Side-chain requirements of an antibody interface with a bacterial protein

The starting design was an antibody Fv modelled against a largely helical surface of a bacterial large polyvalent protein associated domain-containing protein, with the VH loops making most of the contact. All structures and changes in binding described here were computed, not measured.

Target sequence: MTDQILSGIVCSVQLDDETKENSLVADFREGWSTVYIVKECENYYEFVNDQFPTCETQLNVTGDGPTPQKHATEDLQLMAEIMIHFMQTGMVYPDCTWEHTIH

Starting design: VH: EVQLVQSGAEVKKPGESLKISCRGSGYSSTYYFIGWVRQMPGKGLEWMGIINISTGRARYSPSFQGQVTISADKSINTAYLQWSSLKASDTAMYYCARVSFSFAELSLAFDYWGQGTLVTVSS VL: DIQMTQSPSSLSASVGDRVTITCRASQSILYFLNWYQQKPGKTPKLLIYAASSLQSGVPSRFSGSGSGTDFTLTISSLQPEDFATYYCQQFVSFTSISFGQGTKVEIK

Here is the predicted structure of the unmutated complex.
């Protein structure tokens, strides 16, 4: 189960709701995870790590470019809570911090 | 090797308090939750609650809300199940189990179980 | 609350028999169903997760099927070590977890 992440078998997951207006994108690499949620096509919510909220150390989490450490976590239990909450409700997980932007 | 080791059997009287433990080894506690399951003599399995070891946040079955306390000490990868005042009806086997989330299947399961703690409450 | 109902409550079978146990949920649980084996005096063991996925180290004679409300555990050729009680369990979320009442498989 969690060893799918640690072994590198699972490195990216995308969840869409039935309307396709709401999406969750999670990436996993080298012990780090990141996640963002899109709401109503244009509202972007990027995870913020409360332990390192201003840390700009660059990590390779997505394979697609650098990720600041403030947007990454080593906590797979939190990732599971975020993803299950989105699966059940279509909403951001309220018990962690998100940076909201509009595109 | 993944192991969940529970504290030993208990013989108690009604009204006494009790705290039993479940210590995990062979895996990182930051990756897994712990659930507690009751099995009364000759009966089936009943889910009691679940705890995030990293945050200490517990969630309870409605049948057990207010009846027990679930807590954790993440520094030793240990979860606890606690009664403030035992009843004879608390006589049962109590299992802890590791909760794993499959990121590929997007599903939850109890993938490893402790050996159980027998609690006997009698006058 | 989601109620899980197993059928039958018990059965008797011989070594080599094909055994089928069913589990019904009171509402749709999609594929969020697990199967556990518990031998007398022993701890439960995960057999199947996500309705049909075989847990590592579990013999291939065990299989699971179904989705929605109706699920089946099948043992294709019963072995002496398979005499046990089997439980289905929904695990939809961290706050939605319940077990079926169990199915006891006994030697005929």
């Amino acid at each position: 189960m969690t060893d799918q992440i640690l072994s590198g078998i699972v490195c990216s997951v995308q969840l869409d709701d039935e309307t396709k207006e709401n999406s969750l994108v999670a990436d996993f690499r080298e012990g780090w995870s990141t996640v963002y949620i899109v709401k109503e096509c244009e509202n972007y919510y990027e995870f913020v790590n409360d332990q390192f909220p201003t840390c700009e150390t660059q990590l390779n989490v997505t394979g697609d470019g650098p990720t600041p450490q403030k947007h990454a976590t080593e906590d797979l239990q939190l990732m599971a809570e975020i993803m299950i909450h989105f699966m059940q409700t279509g909403m951001v997980y309220p018990d962690c911090t998100w940076e909201h932007t509009i595109h | 090797e993944v192991q969940l080791v529970q504290s030993g059997a208990e013989v108690k009287k009604p009204g006494e308090s009790l705290k039993i433990s479940c210590r995990g080894s062979g895996y990182s506690s930051t990756y897994y939750f712990i659930g507690w399951v009751r099995q009364m003599p000759g009966k089936g399995l009943e889910w009691m609650g679940i705890i995030n070891i990293s945050t200490g946040r517990a969630r309870y079955s409605p049948s057990f809300q207010g009846q027990v306390t679930i807590s954790a000490d993440k520094s030793i990868n240990t979860a606890y199940l606690q009664w403030s005042s035992l009843k004879a009806s608390d006589t049962a086997m109590y299992y802890c189990a590791r909760v794993s989330f499959s990121f590929a299947e997007l599903s939850l399961a109890f993938d490893y179980w402790g050996q159980g703690t027998l609690v006997t409450v009698s006058s | 609350d989601i109620q899980m109902t197993q059928s039958p409550s018990s059965l008797s079978a011989s070594v080599g028999d094909r055994v089928t146990i069913t589990c019904r949920a009171s509402q749709s649980i999609l594929y969020f169903l697990n199967w556990y084996q518990q031998k007398p005096g022993k701890t439960p063991k995960l057999l199947i997760y996500a309705a049909s996925s075989l847990q590592s180290g579990v013999p291939s004679r065990f299989s699971g099927s179904g989705s929605g409300t109706d699920f089946t555990l099948t043992i294709s050729s019963l072995q002496p070590e398979d005499f046990a009680t089997y439980y289905c369990q929904q695990f939809v979320s961290f706050t939605s977890i319940s077990f079926g009442q169990g199915t006891k498989v006994e030697i005929k």

Numbering is sequential along each chain; binder residues carry a VH or VL prefix, and unprefixed residues belong to the target. In CDR-H3, VH F103 lay among I5, F28, L76, M79, A80 and M83, while VH F101, VH L106 and VH L108 covered adjoining nonpolar surface. CDR-H1 and CDR-H2 gathered around Q77, and VH R57 and VH R59 formed salt bridges with D95 and E81, respectively.

The first variant, VH T55N + VH L106I + VH L108E, was expected to reduce affinity sharply. VH T55 had no steady partner, VH L106 had rested on L15 and M87, and VH L108 on I84. The variant could not be placed reliably. A carboxylate against nonpolar I84 is a plausible cause, although that edit was not isolated.

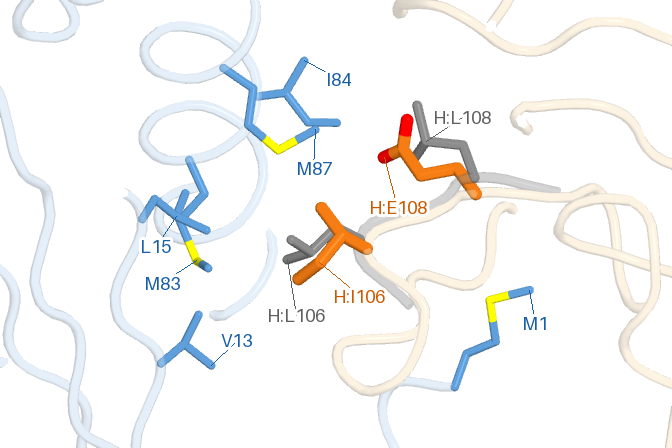
VH L106I + VH L108E overlaid on the earlier pose near M1, V13, L15, M83, I84 and M87, with old side chains gray, new ones orange and target residues blue. Each close-up shows one of several predicted models, with close polar atoms joined by dashes; the text follows the consensus of the predictions, so the two can differ.

For the framework edit VL Y49E, the predicted effect was negative. The tyrosine had lain against M1, whereas glutamate found no partner, and hydrogen bonds from VH S102 and the VH F103 backbone to Q4 disappeared. A ring probably suits methionine better than a charge does.

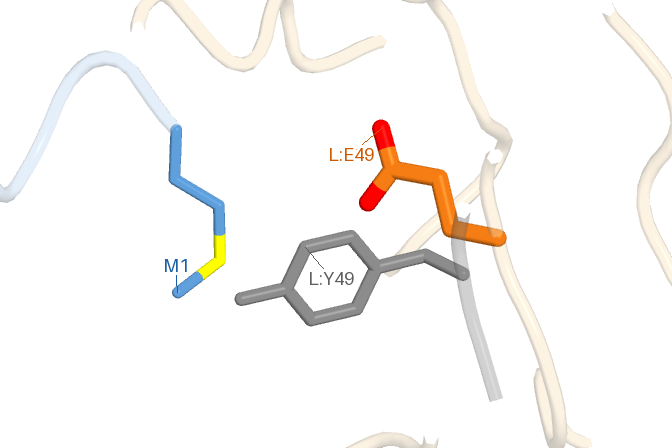
VL Y49E beside target M1.

VH F33G, in CDR-H1, was expected to reduce the affinity of the starting design. It removed a ring that had covered Q77 and E81, and no dependable pose emerged to show whether anything took its place.

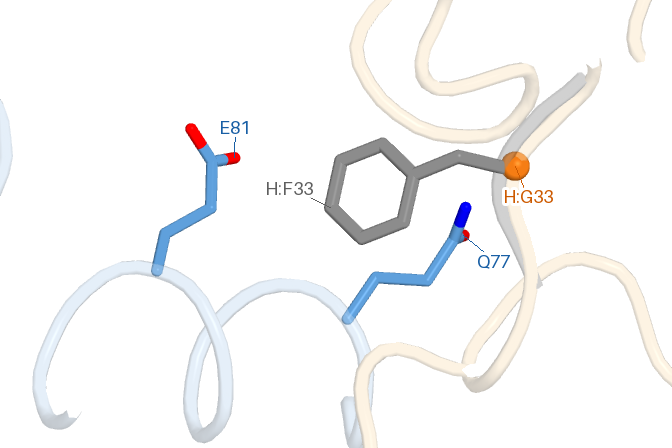
VH F33G overlaid on the earlier pose, with target Q77 and E81.

VH S28N + VH S29F + VH L106I was expected to enhance affinity and became the best design so far. In CDR-H1, VH N28 remained free of the target and VH F29 only grazed Q77, while VH I106 kept the leucine's contacts with L15 and M87. Elsewhere, Q77 gained hydrogen bonds to the backbones of VH T30 and VH I53, although some packing on A80 and M87 was lost. The loops may have settled better around Q77, but no single edit can be credited.

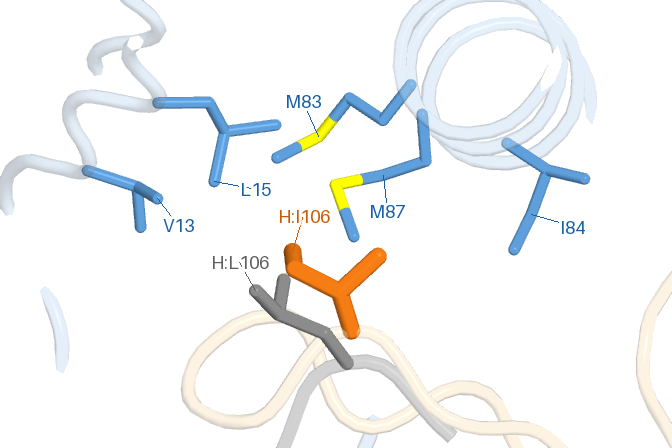
VH L106I among target V13, L15, M83, I84 and M87.

Adding VH T55N in CDR-H2 had a positive predicted effect, and it too was carried forward. Neither side chain touched the target consistently, so the contacts do not explain the gain.

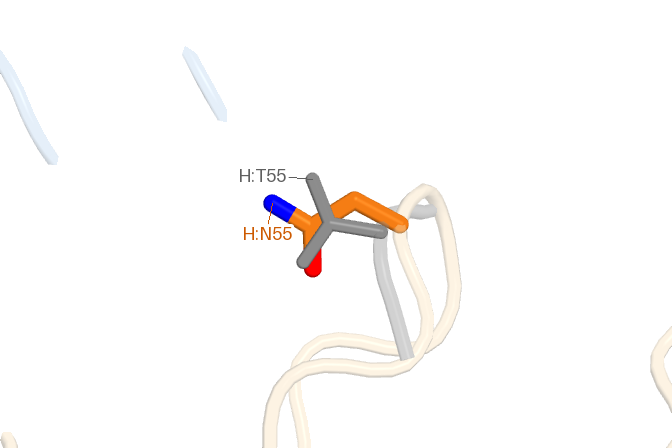
VH T55N, with no target residue near enough to draw.

VH Y32I was expected to reduce affinity greatly. This CDR-H1 tyrosine had touched T2 and hydrogen-bonded to D3, with its backbone bonded to Q77. The variant's placement was uncertain, but isoleucine lacks both the reach and the hydroxyl that presumably served here.

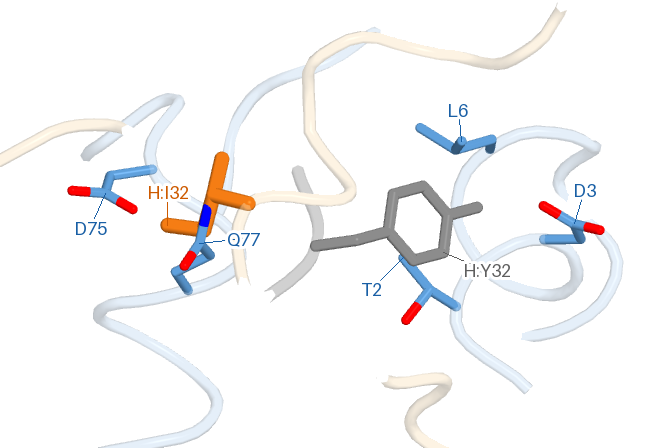
VH Y32I overlaid on the earlier pose, with target T2, D3, L6, D75 and Q77.

VH S102F, in CDR-H3, left predicted affinity essentially unchanged and was not kept. Both side chains lay against M1. The VH A104 backbone gained a hydrogen bond to Q4, while VH S100 and VH F101 lost bonds to T2, suggesting an even trade.

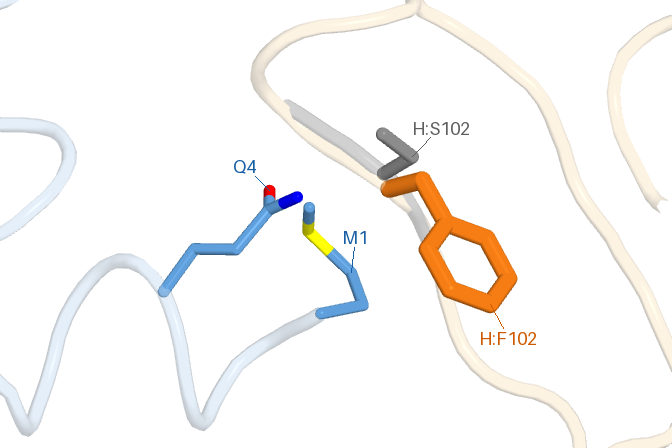
VH S102F beside target M1 and Q4.

The predicted effect of VH F33L + VH R57E + VH S102R was strongly negative. The original residues had met Q77 and E81, D95, and M1, respectively, and their replacements could not be located with confidence. Turning the partner of D95 into an acid probably introduced repulsion, though the other edits may have contributed.

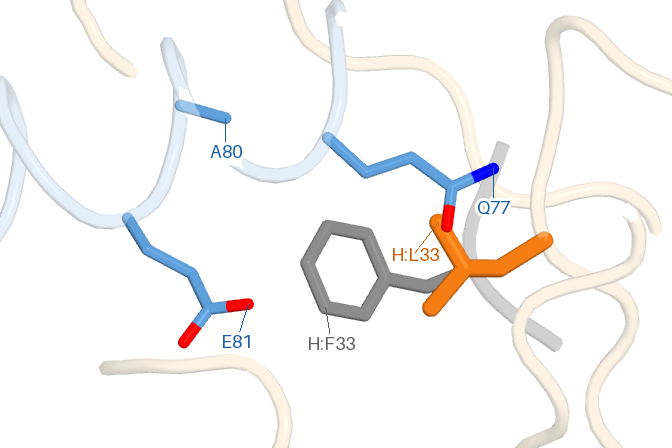
VH F33L near target Q77, A80 and E81.

With VH F103E, affinity was expected to fall steeply. The phenylalanine had nestled among T2, I5, F28, M79 and M83. No trustworthy pose remained, consistent with the cost of burying a charge in a mostly hydrophobic pocket.

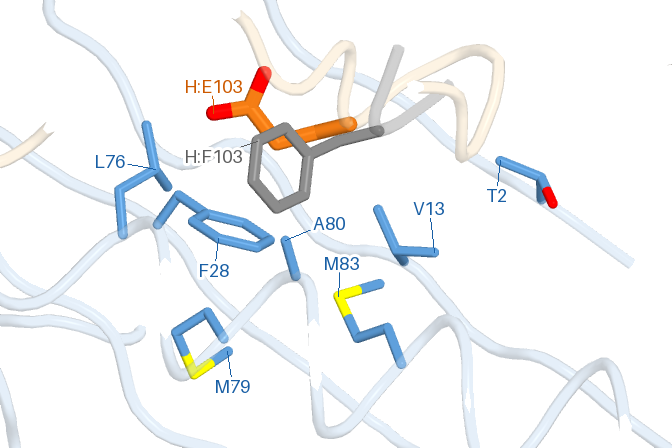
VH F103E among target T2, V13, F28, L76, M79, A80 and M83.

VH R59K + VH R98W + VL F94I had a large negative predicted effect. VH R59 had paired with E81, VH R98 had only brushed D3, and VL F94 in CDR-L3 had covered A80, E81 and I84. Lysine keeps the charge but not arginine's hydrogen-bonding geometry, tryptophan adds bulk, and isoleucine offers no flat face. Without a reliable pose or separate edits, these causes could not be distinguished.

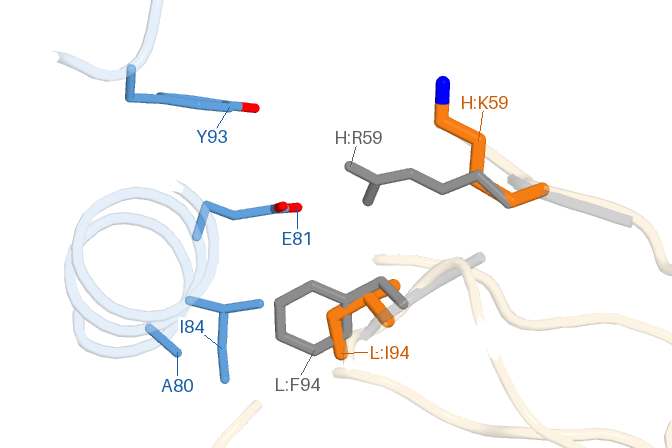
VL F94I + VH R59K overlaid on the earlier pose, with target A80, E81, I84 and Y93.

VH F33S + VH N52S + VH A104F was expected to reduce affinity. VH S33 hydrogen-bonded to Q77 and VH F104 made fuller contact with Q4 and V10, but VH S52 lost the asparagine's bond to E81 and scarcely reached Q77. The backbones of VH T30, VH Y32 and VH I53 also released Q77, and these losses apparently outweighed the gains.

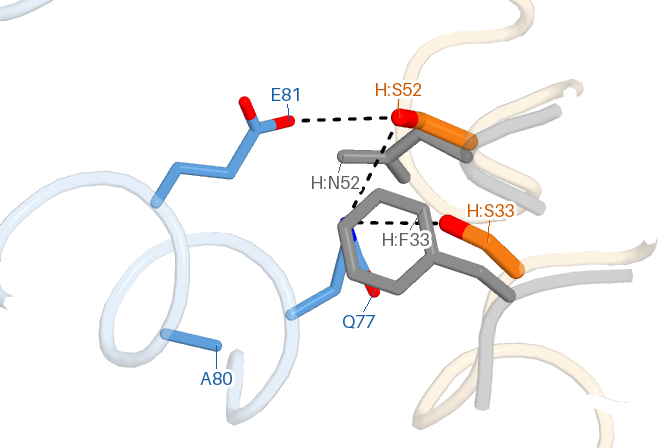
VH F33S + VH N52S near target Q77, A80 and E81.

The predicted effect of VH N52H was neutral, and the asparagine was retained. Histidine preserved both the contact with Q77 and the hydrogen bond to E81, which may explain the tolerance. Q77 gained bonds to VH S54 and lost its bond to the VH T30 backbone.

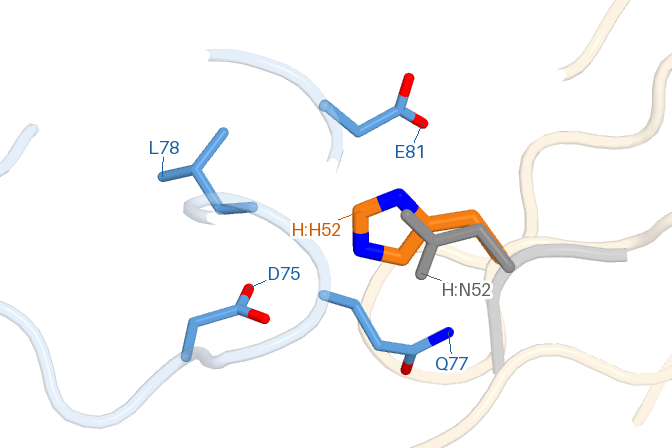
VH N52H near target D75, Q77, L78 and E81.

VH I53P, in CDR-H2, was expected to reduce affinity severely. The backbone hydrogen bond from this position to Q77 vanished, as did that from VH Y32, although VH Y31 acquired one. Proline has no amide hydrogen to donate and restricts the backbone, either of which could have unsettled the loop.

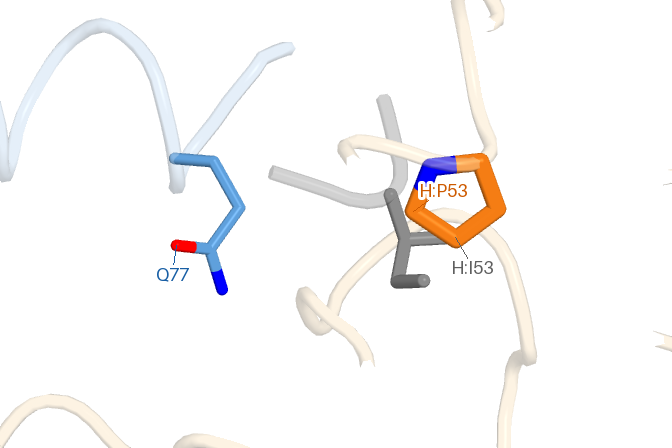
VH I53P beside target Q77.

For VH F33Y + VH F101L + VH S102N, the predicted effect was strongly negative. VH F33 had covered Q77 and E81, and VH S102 had touched M1. VH F101 had held T2 through its backbone while its ring lay on A80, M83 and I84. Leucine may fill that space poorly, but the pose was unresolved and the edits were not separated.

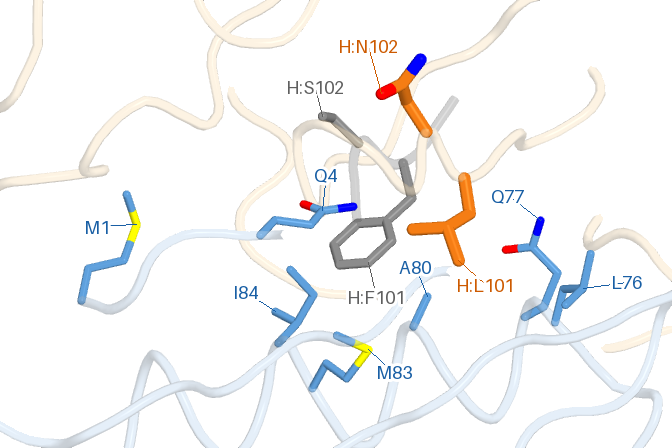
VH F101L + VH S102N among target M1, Q4, L76, Q77, A80, M83 and I84.

A large reduction in affinity was expected from VH I53P + VH I106L + VL V92T. VH I106 had contacted L15 and M87, and the VL V92 backbone had bonded to Q88; no convincing pose was found afterwards. The proline, already damaging alone beside Q77, could suffice to explain the loss.

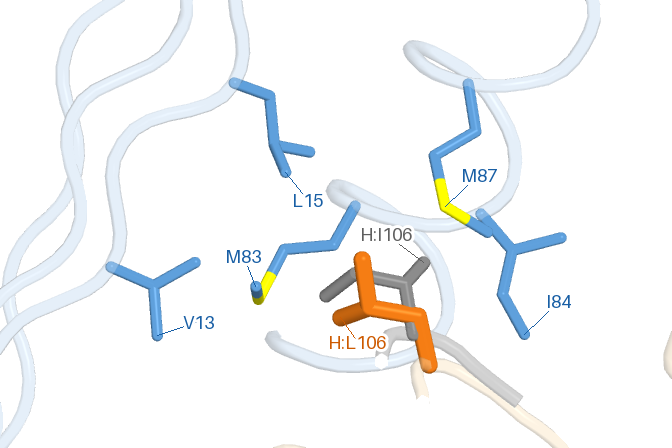
VH I106L among target V13, L15, M83, I84 and M87.

VH F33G, now made alongside the retained edits, was expected to enhance affinity and gave the best design so far. The ring's contacts with Q77 and E81 gave way to a hydrogen bond from the glycine backbone to Q77, while VH T30 and VH Y32 lost theirs. VH N52 switched its hydrogen bond from E81 to D75, VH S54 also reached D75, and VH Y32 met L6. Since the same edit had been unfavorable in the starting design, the intervening edits may have allowed the loops to use the vacated space.

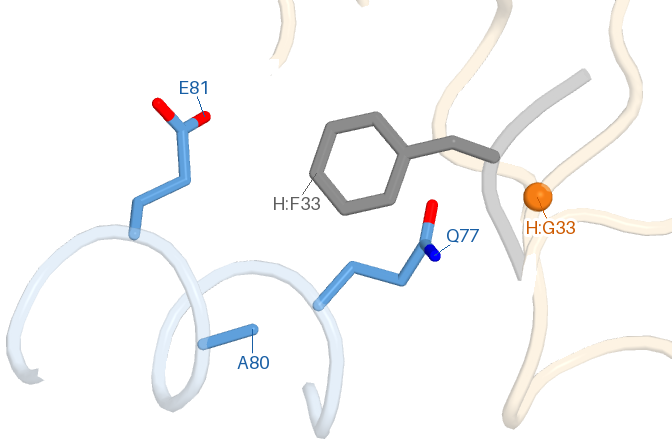
VH F33G near target Q77, A80 and E81.

The predicted effect of VH R59N, in CDR-H2, was negative. Arginine had formed a salt bridge with E81 and a hydrogen bond with Y93; the shorter, neutral asparagine made neither. The bridge from VH R57 to D95 also broke, suggesting that VH R59 helped to position its neighbor.

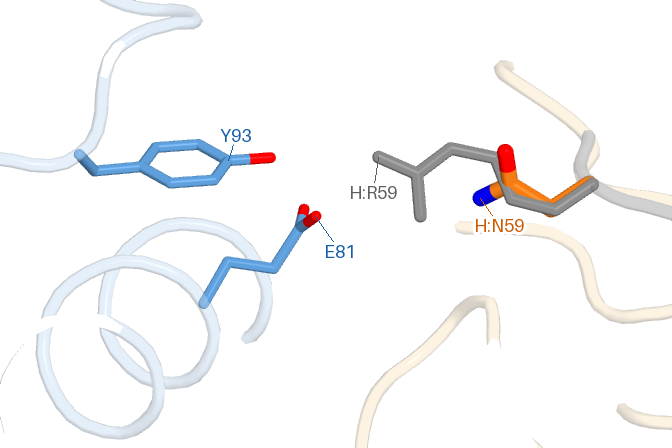
VH R59N near target E81 and Y93.

VH Y31Q, in CDR-H1, was expected to reduce affinity. Tyrosine had spanned L6 and L76, whereas glutamine touched only L6, and VH N52 and VH S54 lost D75. New hydrogen bonds to Q77 apparently did not compensate, perhaps because an amide covers leucines less well than a ring.

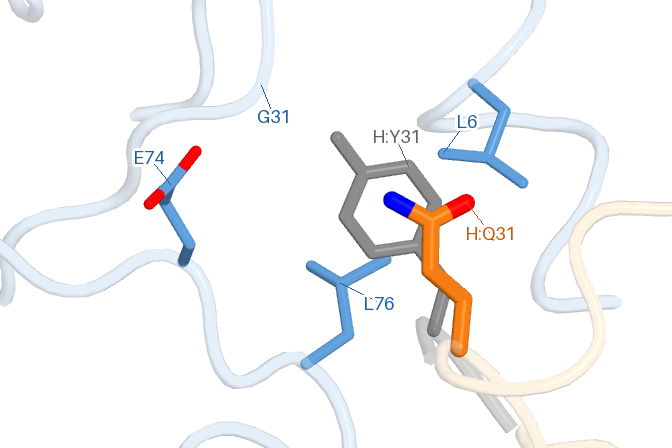
VH Y31Q near target L6, G31, E74 and L76.

The best design overall carried VH S28N + VH S29F + VH F33G + VH T55N + VH L106I. It was predicted to bind far better than the starting design, with a confidently modelled interface in which VH N55 now hydrogen-bonded to D75.

Final design: VH: EVQLVQSGAEVKKPGESLKISCRGSGYNFTYYGIGWVRQMPGKGLEWMGIINISNGRARYSPSFQGQVTISADKSINTAYLQWSSLKASDTAMYYCARVSFSFAEISLAFDYWGQGTLVTVSS VL: DIQMTQSPSSLSASVGDRVTITCRASQSILYFLNWYQQKPGKTPKLLIYAASSLQSGVPSRFSGSGSGTDFTLTISSLQPEDFATYYCQQFVSFTSISFGQGTKVEIK

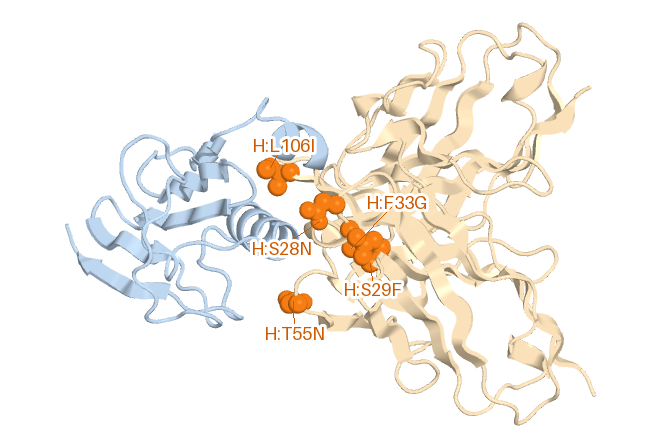
The final complex, with the target pale blue, the binder pale orange and side chains that differ from the start as orange spheres.

Against this target, the predictions favor a hydrophobic CDR-H3: VH F103 against I5, F28 and M83, VH F101 over A80 and I84, and aliphatic side chains at VH 106 and VH 108 along L15, I84 and M87. They also favor tyrosines at VH 31, VH 32 and VL 49 around the target's N-terminal segment, and arginines at VH 57 and VH 59 facing D95 and E81. Around Q77 and D75, the preference is for available backbone groups and polar side chains, with asparagine at VH 55 and asparagine or histidine at VH 52; glycine at VH 33 helped only alongside the other retained edits. Single edits argue against acids at VH 103 or VL 49, proline at VH 53, loss of the CDR-H1 tyrosines and a short neutral residue at VH 59. The case against acids at VH 57 and VH 108, or a smaller residue at VH 101, is less certain, since it rests on combined edits.